# A Minibinder at the Surface of 5-Formyltetrahydrofolate Cyclo-ligase

The starting design was a 63-residue, three-helix minibinder modelled against 5-formyltetrahydrofolate cyclo-ligase from Corynebacterium. Every structure and effect on binding described here came from computation rather than experiment.

Target sequence: MPSSSDIKEQLRTRLLRARRGLSAEKRAEWTTALREQLEPELAGVSSVAAYWPLGSEPGGADFIPWLSRRVDRVLLPITCGNGVLNWAEYKGTHSMQPGQLGISEPAGPRFDSRVLCGCDLILAPAIAIDAAGNRLGKGGGYYDRALSLVPRNHPAVLAMVYPTEFLDSIPAGSHDRRVEAVVTAAGIHRFSS

Starting binder: SLEELEAVLRKQFKFGADDADFEQYKKNLRQLGYSEEDIAYLTAVFAQLKKEDAEENGIDPNQ

Co-folded model of the target and the binder:
Amino acid sequence: MPSSSDIKEQLRTRLLRARRGLSAEKRAEWTTALREQLEPELAGVSSVAAYWPLGSEPGGADFIPWLSRRVDRVLLPITCGNGVLNWAEYKGTHSMQPGQLGISEPAGPRFDSRVLCGCDLILAPAIAIDAAGNRLGKGGGYYDRALSLVPRNHPAVLAMVYPTEFLDSIPAGSHDRRVEAVVTAAGIHRFSS
Amino acid sequence: SLEELEAVLRKQFKFGADDADFEQYKKNLRQLGYSEEDIAYLTAVFAQLKKEDAEENGIDPNQ
């Protein structure tokens, strides 16, 4: 019998390859629609913890500048190794610098993941989301560790995926932090507690 | 270390990064003081990852 870990890795591989195969035209279409779905969720939101999407990821390459014009404060992750994320405030593209692993990060004061509990909203990366709100990440455990500190709806955790990545079911541990909503080009789905 | 950087390509950049992402990654590595030899090695790793992805999906890696 394949293990839960094997099933997840097979699923990651399949879905990530499909992302790479999306045409630039389709990716742009879905990015525009996704941002239209997300924008009302930002009304009244002051601080957001988010991430900077890679080119194939939902949201598009200029997502953080787009977000920063719509909220007061954006926190971005700093990859520290060993599954640990710290956070720093985005203060414009000029404030971005190389992190120790070559991944761009904001300059300035660092906060551990407890800072997430003070945000109004968290946007978490995902390869897929299932009908129960379980999240499939990249497999490094970074967001699983960070989100374990965040009680349900305090703040809400939203994920952005392409429409084909909202699945019926994903293997999940009983203590994994579920998301409160998934945003796609097709709409927003909110999960019941 | 070079091993940690290769792991970034294989785990975090896998299938998600486009050529522009990798150009920024190389710029970052130069600012961190990595040699052009190290960067050339990582460039070959990234090119191989794109080739493997394209072959499994039927996508030409040069498109």

The binder's first two helices held target segment Pro98 to Ser104. Binder Val8 lay against target Leu101 and Ile103, while binder Tyr25 and Asn28 hydrogen-bonded to the segment's backbone. The loop between these helices followed target Leu54 to Ser56. From the third helix, Asp53 and Glu56 formed salt bridges with target Arg20 and Arg17, respectively.

Each mutant was built on and compared with the best design so far, called the reference. All changes were in the binder.

## The end of the first helix

For Phe13Leu with Gln24Asp and Glu56Gln, the computed verdict was greatly weakened binding. In the reference, Phe13 touched target Leu54, Gln24 grazed target Ser104, and Glu56 paired with target Arg17. Losing the ring or the salt bridge may have mattered, but the mutant could not be placed reliably on the target.

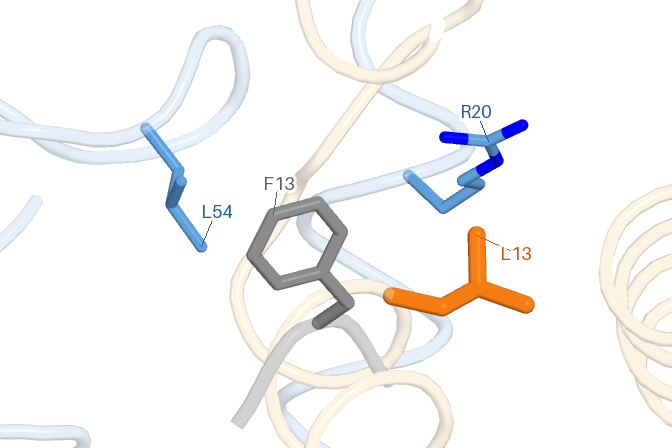
Phe13Leu laid onto the reference pose near target Arg20 and Leu54, with the old side chain gray, the new one orange and target residues blue. Only one of the repeated predictions is pictured each time, with dashes for its possible hydrogen bonds; some don't hold up in repeat predictions, and the text doesn't count them.

Lys14Arg, Phe15Trp and Gly16Ser together appeared to favor predicted binding, and this mutant became the reference. Position 14, previously without a lasting contact, gained a backbone hydrogen bond to target Arg20. The larger ring at 15 met target Thr13 and Leu16 instead of Leu16 and Arg17. Ser16 touched target Leu54 and Glu57 and extended the backbone pairing from target Ser56 to Gly55 as well. No single change could be credited.

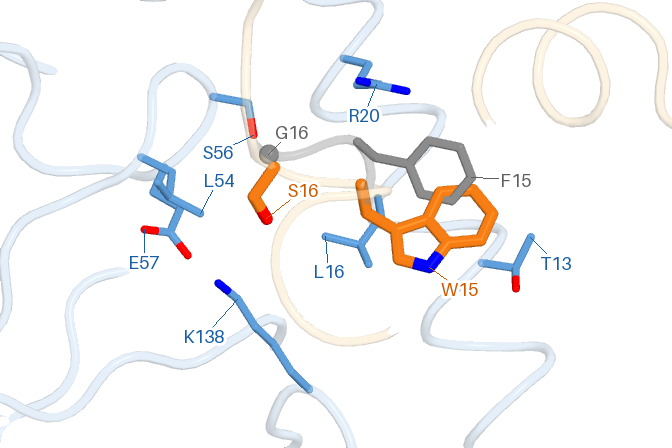
Gly16Ser and Phe15Trp among target Thr13, Leu16, Leu54, Ser56 and Glu57.

## Around the target's strands

In the modelled complex, Glu4Gln with Ala17Asp and Asn28Gln sharply reduced affinity and left no dependable pose. Glu4 had touched target Leu101, and the Ala17 backbone had bonded to target Arg20. Asn28 had hydrogen-bonded to target Gly102 and Ser104, a geometry that a longer amide might not reproduce.

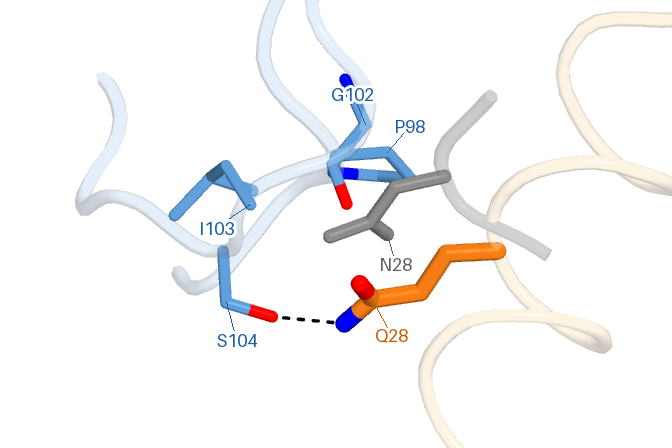
Asn28Gln beside target Pro98, Gly102 and Ser104.

Next came Glu4Ala, Leu5Gln and Asn28Leu. They badly hurt predicted binding, and the binder's placement became uncertain. Glu4 and Leu5 had both rested against target Leu101, and leucine could not supply the side-chain hydrogen bonds of Asn28. Either disturbance could have contributed.

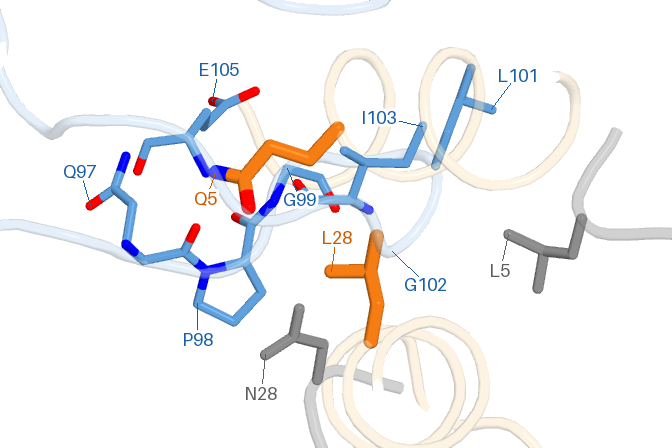
Asn28Leu and Leu5Gln laid onto the reference pose near target Pro98, Leu101 and Gly102.

According to the prediction, the mutant with Val8Lys, Lys11Glu and Glu56Asn bound far worse than the reference. No trustworthy pose emerged. Lys11 had only brushed target Lys138, so likelier causes were the charge introduced where Val8 met hydrophobic target Leu101 and Ile103, or the lost salt bridge to target Arg17.

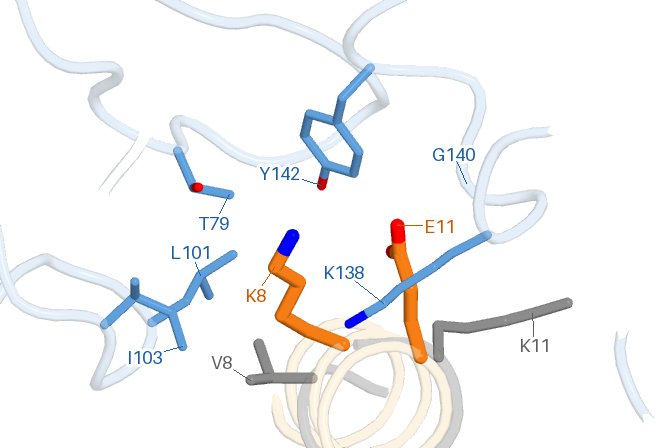
Val8Lys and Lys11Glu with target Leu101, Ile103 and Lys138.

The form carrying Val8Lys, Lys11Asp and Ser16Lys was predicted to grip the target much less tightly, with no settled orientation. Lysine again replaced a hydrophobic contact at position 8, and a long side chain at 16 may have crowded the pairing with target Gly55 and Ser56.

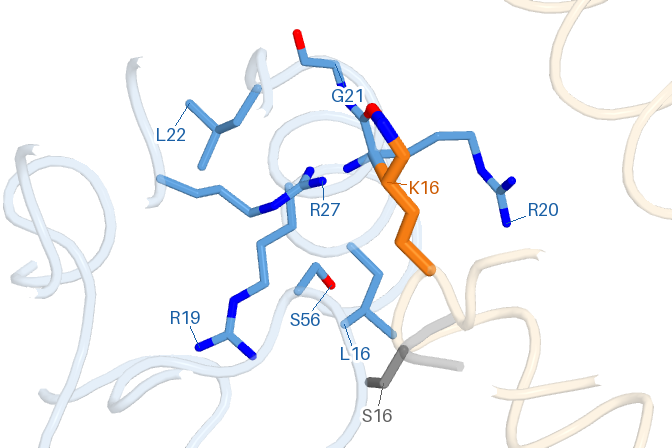
Ser16Lys with target Leu16, Arg20 and Ser56.

For Gln12Leu, computed binding was essentially unchanged, and the reference stayed. Position 12 exchanged a backbone hydrogen bond to target Lys138 for contact with target Ile103. Binder Arg14 gained bonds to target Glu9 and Thr13, while binder Ser16 lost its backbone pairing with target Gly55 and Ser56. Gains and losses plausibly cancelled.

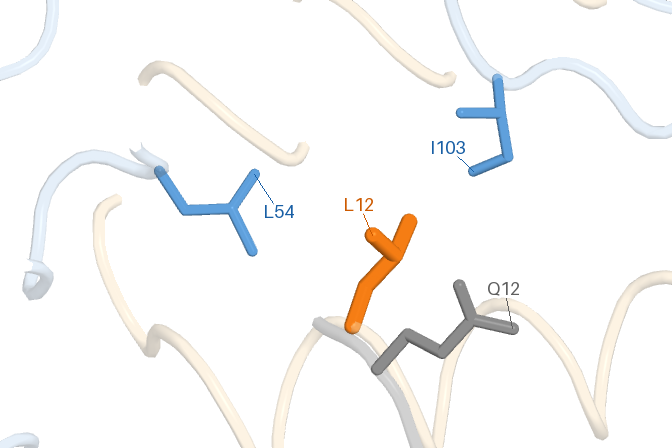
Gln12Leu near target Leu54 and Ile103, with the old binder laid onto the new pose.

Lys11Glu, Tyr25Val and Leu29Asp together seemed strongly unfavorable in the prediction, which gave no reliable complex. Tyr25 had bonded to the backbone of target Leu101 and covered target Gly102, which Leu29 just reached. Valine lacked both the reach and the hydroxyl, and aspartate at 29 may have disturbed the binder's own packing.

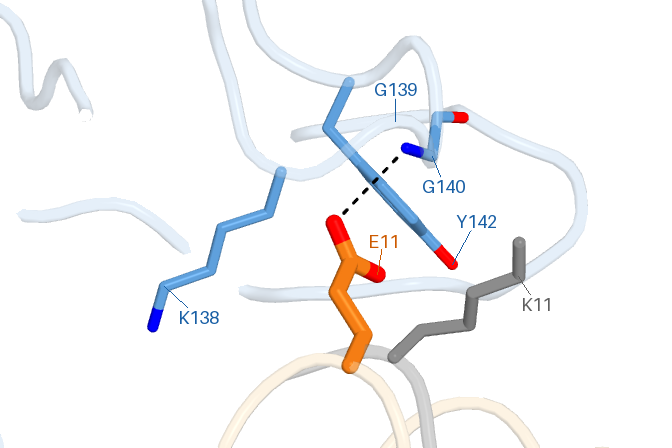
Lys11Glu near target Lys138, Gly139, Gly140 and Tyr142.

Within the complex, Trp15His with Ala17Phe and Asn28Phe lowered predicted affinity steeply. The smaller ring at 15 may have covered target Thr13 and Leu16 less well, while phenylalanine added bulk at 17 and removed the bonding amide at 28. Without a credible pose, these remained conjectures.

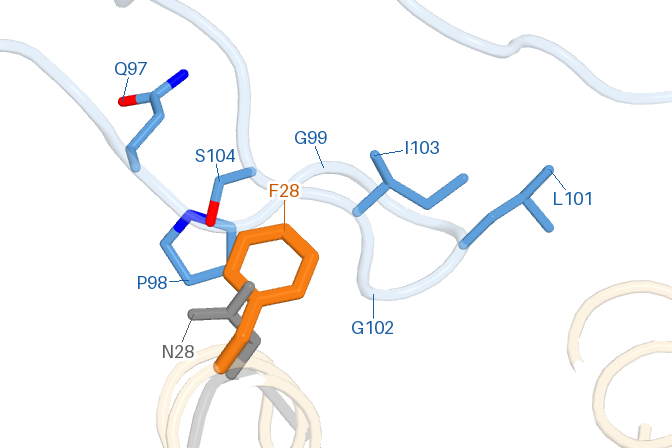
Asn28Phe laid onto the reference pose beside target Pro98, Gly102 and Ser104.

## The binder loop and its neighbors

The next change was Asp18Pro. It severely hurt predicted binding. Proline still touched target Gly55, as aspartate had, but binder Ser16 lost its backbone pairing with target Gly55 and Ser56, and binder Gln12 lost its bond to target Lys138. Proline restricts backbone angles and probably pulled the loop out of alignment.

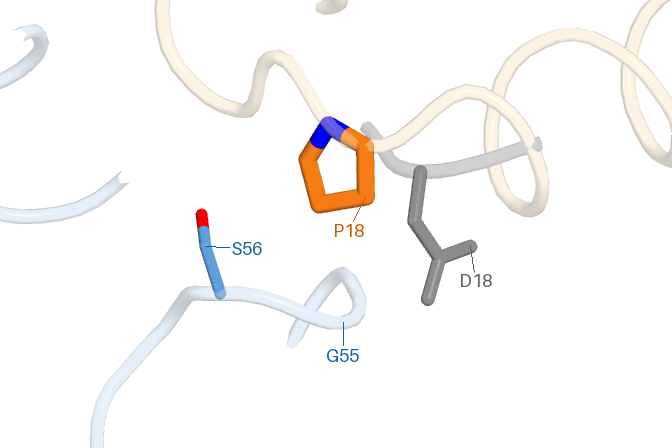
Asp18Pro beside target Gly55 and Ser56.

By the prediction, Ser16Gly bound better than the reference and replaced it. The restored glycine gave up serine's contacts with target Leu54 and Glu57 but kept the backbone bonds. Nearby, binder Phe13 shifted from target Leu54 to Arg20, and binder Gln12 traded its bond to target Lys138 for contact with target Ile103. Glycine's flexibility may have let the loop settle more comfortably. The earlier gain therefore probably came from Arg14, Trp15 or both.

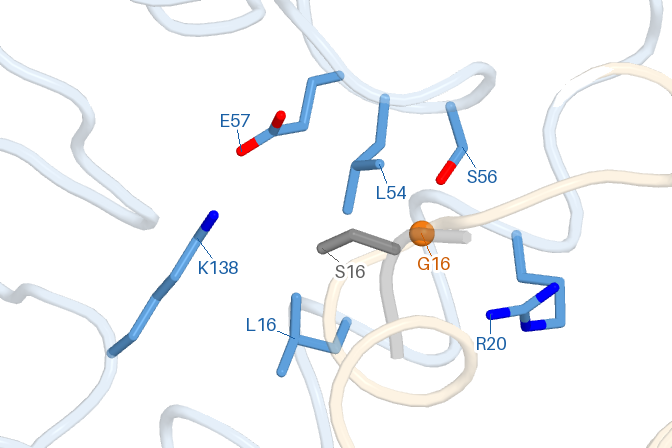
Ser16Gly with target Arg20, Leu54, Ser56 and Glu57.

The Arg14Pro form was expected to hold the target less tightly. In the reference, Arg14 made a salt bridge to target Glu9, hydrogen-bonded to target Thr13 and leaned on target Leu16. Proline offered only a backbone bond to target Arg20, so the missing side-chain contacts were a likely cause.

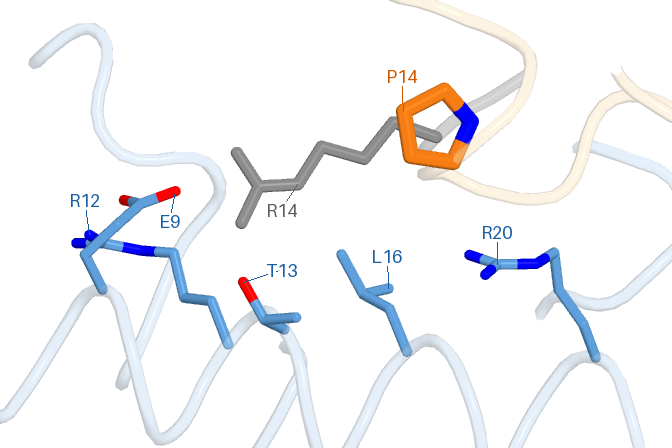
Arg14Pro facing target Glu9, Thr13, Leu16 and Arg20.

For Trp15Tyr, the computed verdict was little difference, and tryptophan was retained. Both rings lay against target Leu16 and Lys138. Tyrosine added a hydrogen bond to that lysine's backbone, perhaps offset by the lost bond between binder Ala17 and target Arg20.

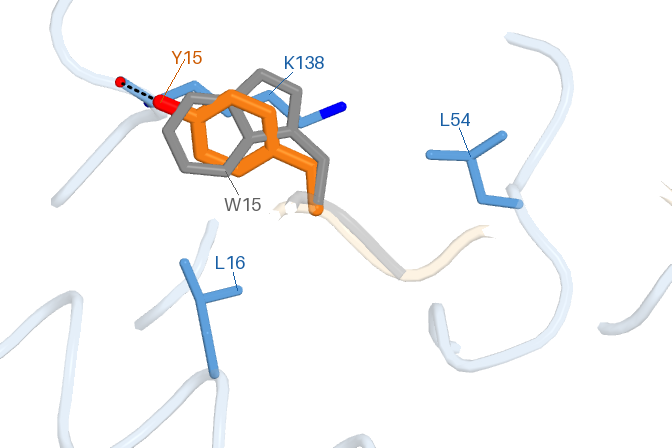
Trp15Tyr among target Leu16, Leu54 and Lys138.

Leu5Ile, Asp18Ser and Gln31His together seemed inconsequential for predicted binding and were not kept. Ile5 and His31 preserved the contacts with target Leu101 and Pro98, while Ser18 only skimmed target Gly55. This tolerance suggested that Asp18Pro had suffered from introducing proline more than from removing aspartate.

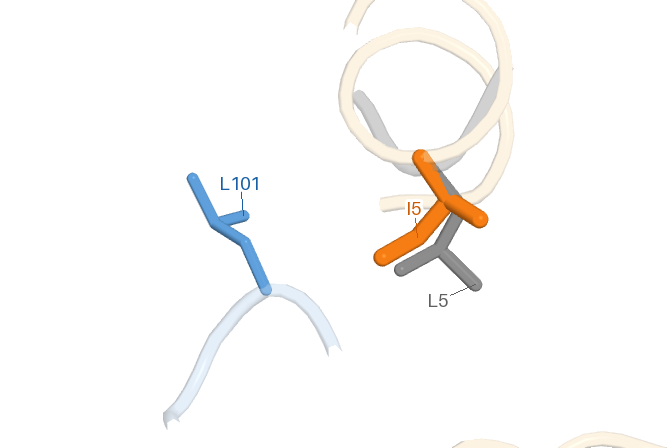
Leu5Ile against target Leu101.

## Along the target's arginine-rich helix

In the modelled complex, Phe13Trp was about neutral for affinity, so phenylalanine stayed. Either ring rested against target Arg20 with the same backbone hydrogen bond, and the extra bulk found no new partner.

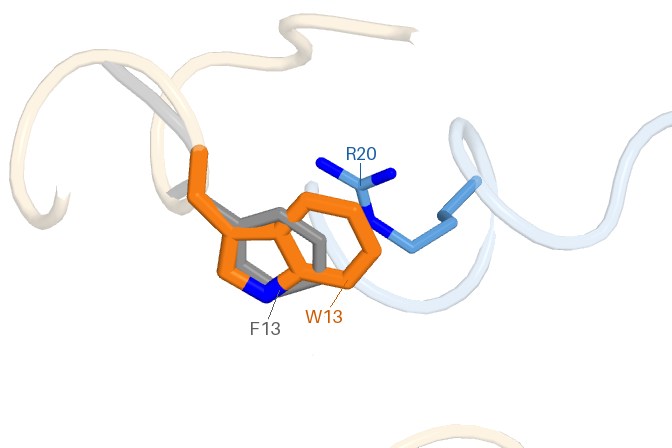
Phe13Trp beside target Arg20.

Then came Asp53Ser. It hardly altered predicted binding and was not adopted. Serine nearly lost touch with target Arg20, but Asp53 no longer formed its original salt bridge in the reference, so there was probably little to lose.

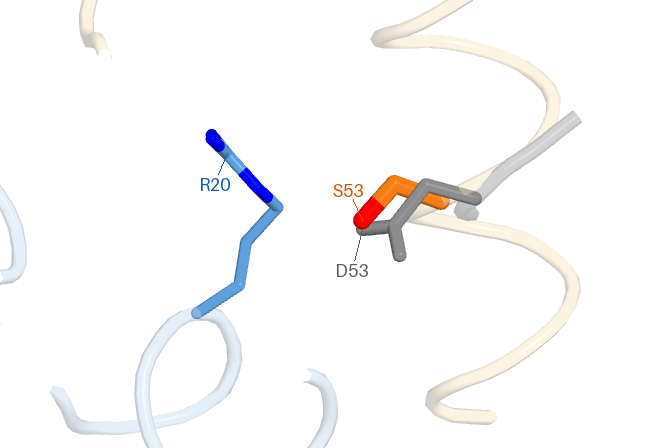
Asp53Ser near target Arg20.

According to the prediction, the mutant with Leu5Ile, Arg14Lys and Gln63Glu bound much like the reference, which was retained. Ile5 still met target Leu101, and position 63 remained without a steady partner. Lys14 lacked the bond to target Thr13 but kept the contacts with target Glu9 and Leu16, suggesting that either long, positive side chain could serve.

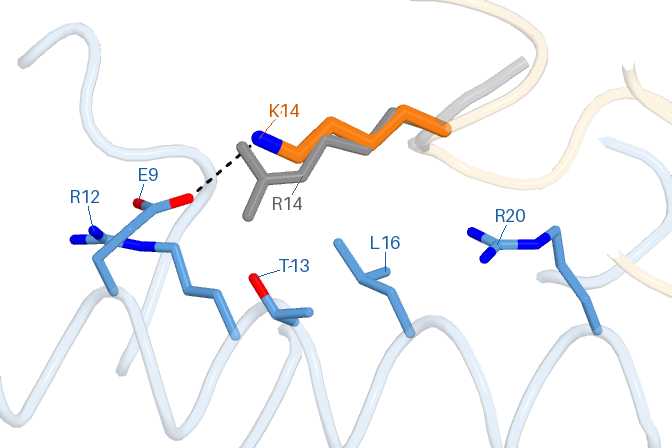
Arg14Lys facing target Glu9, Thr13, Leu16 and Arg20.

## The whole interface

The best design differed from the start only by Lys14Arg and Phe15Trp, yet was predicted to bind far better, with a confidently modelled interface.

Final binder: SLEELEAVLRKQFRWGADDADFEQYKKNLRQLGYSEEDIAYLTAVFAQLKKEDAEENGIDPNQ

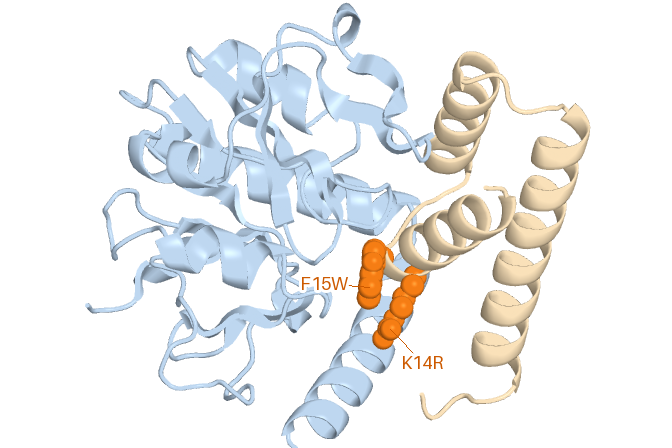
The final complex, with the target pale blue, the binder pale orange and the side chains changed from the start as orange spheres.

The predictions favored a long, positive side chain at binder position 14, reaching target Glu9, and tryptophan or tyrosine at 15, against target Leu16 and Lys138. They preferred glycine at 16, its backbone paired with target Gly55 and Ser56, and accepted phenylalanine or tryptophan at 13 beside target Arg20. Binder positions 5, 12, 18, 31 and 53 allowed some variation.

Around the target's strands, the favored designs kept hydrophobic side chains at binder positions 5 and 8 and the hydrogen bonds of binder Tyr25 and Asn28. That evidence was less direct, because the unfavorable mutants there all carried several changes. The predictions argued against proline at 14 or 18 and, more tentatively, against a charge at 8 or any replacement of Tyr25 or Asn28.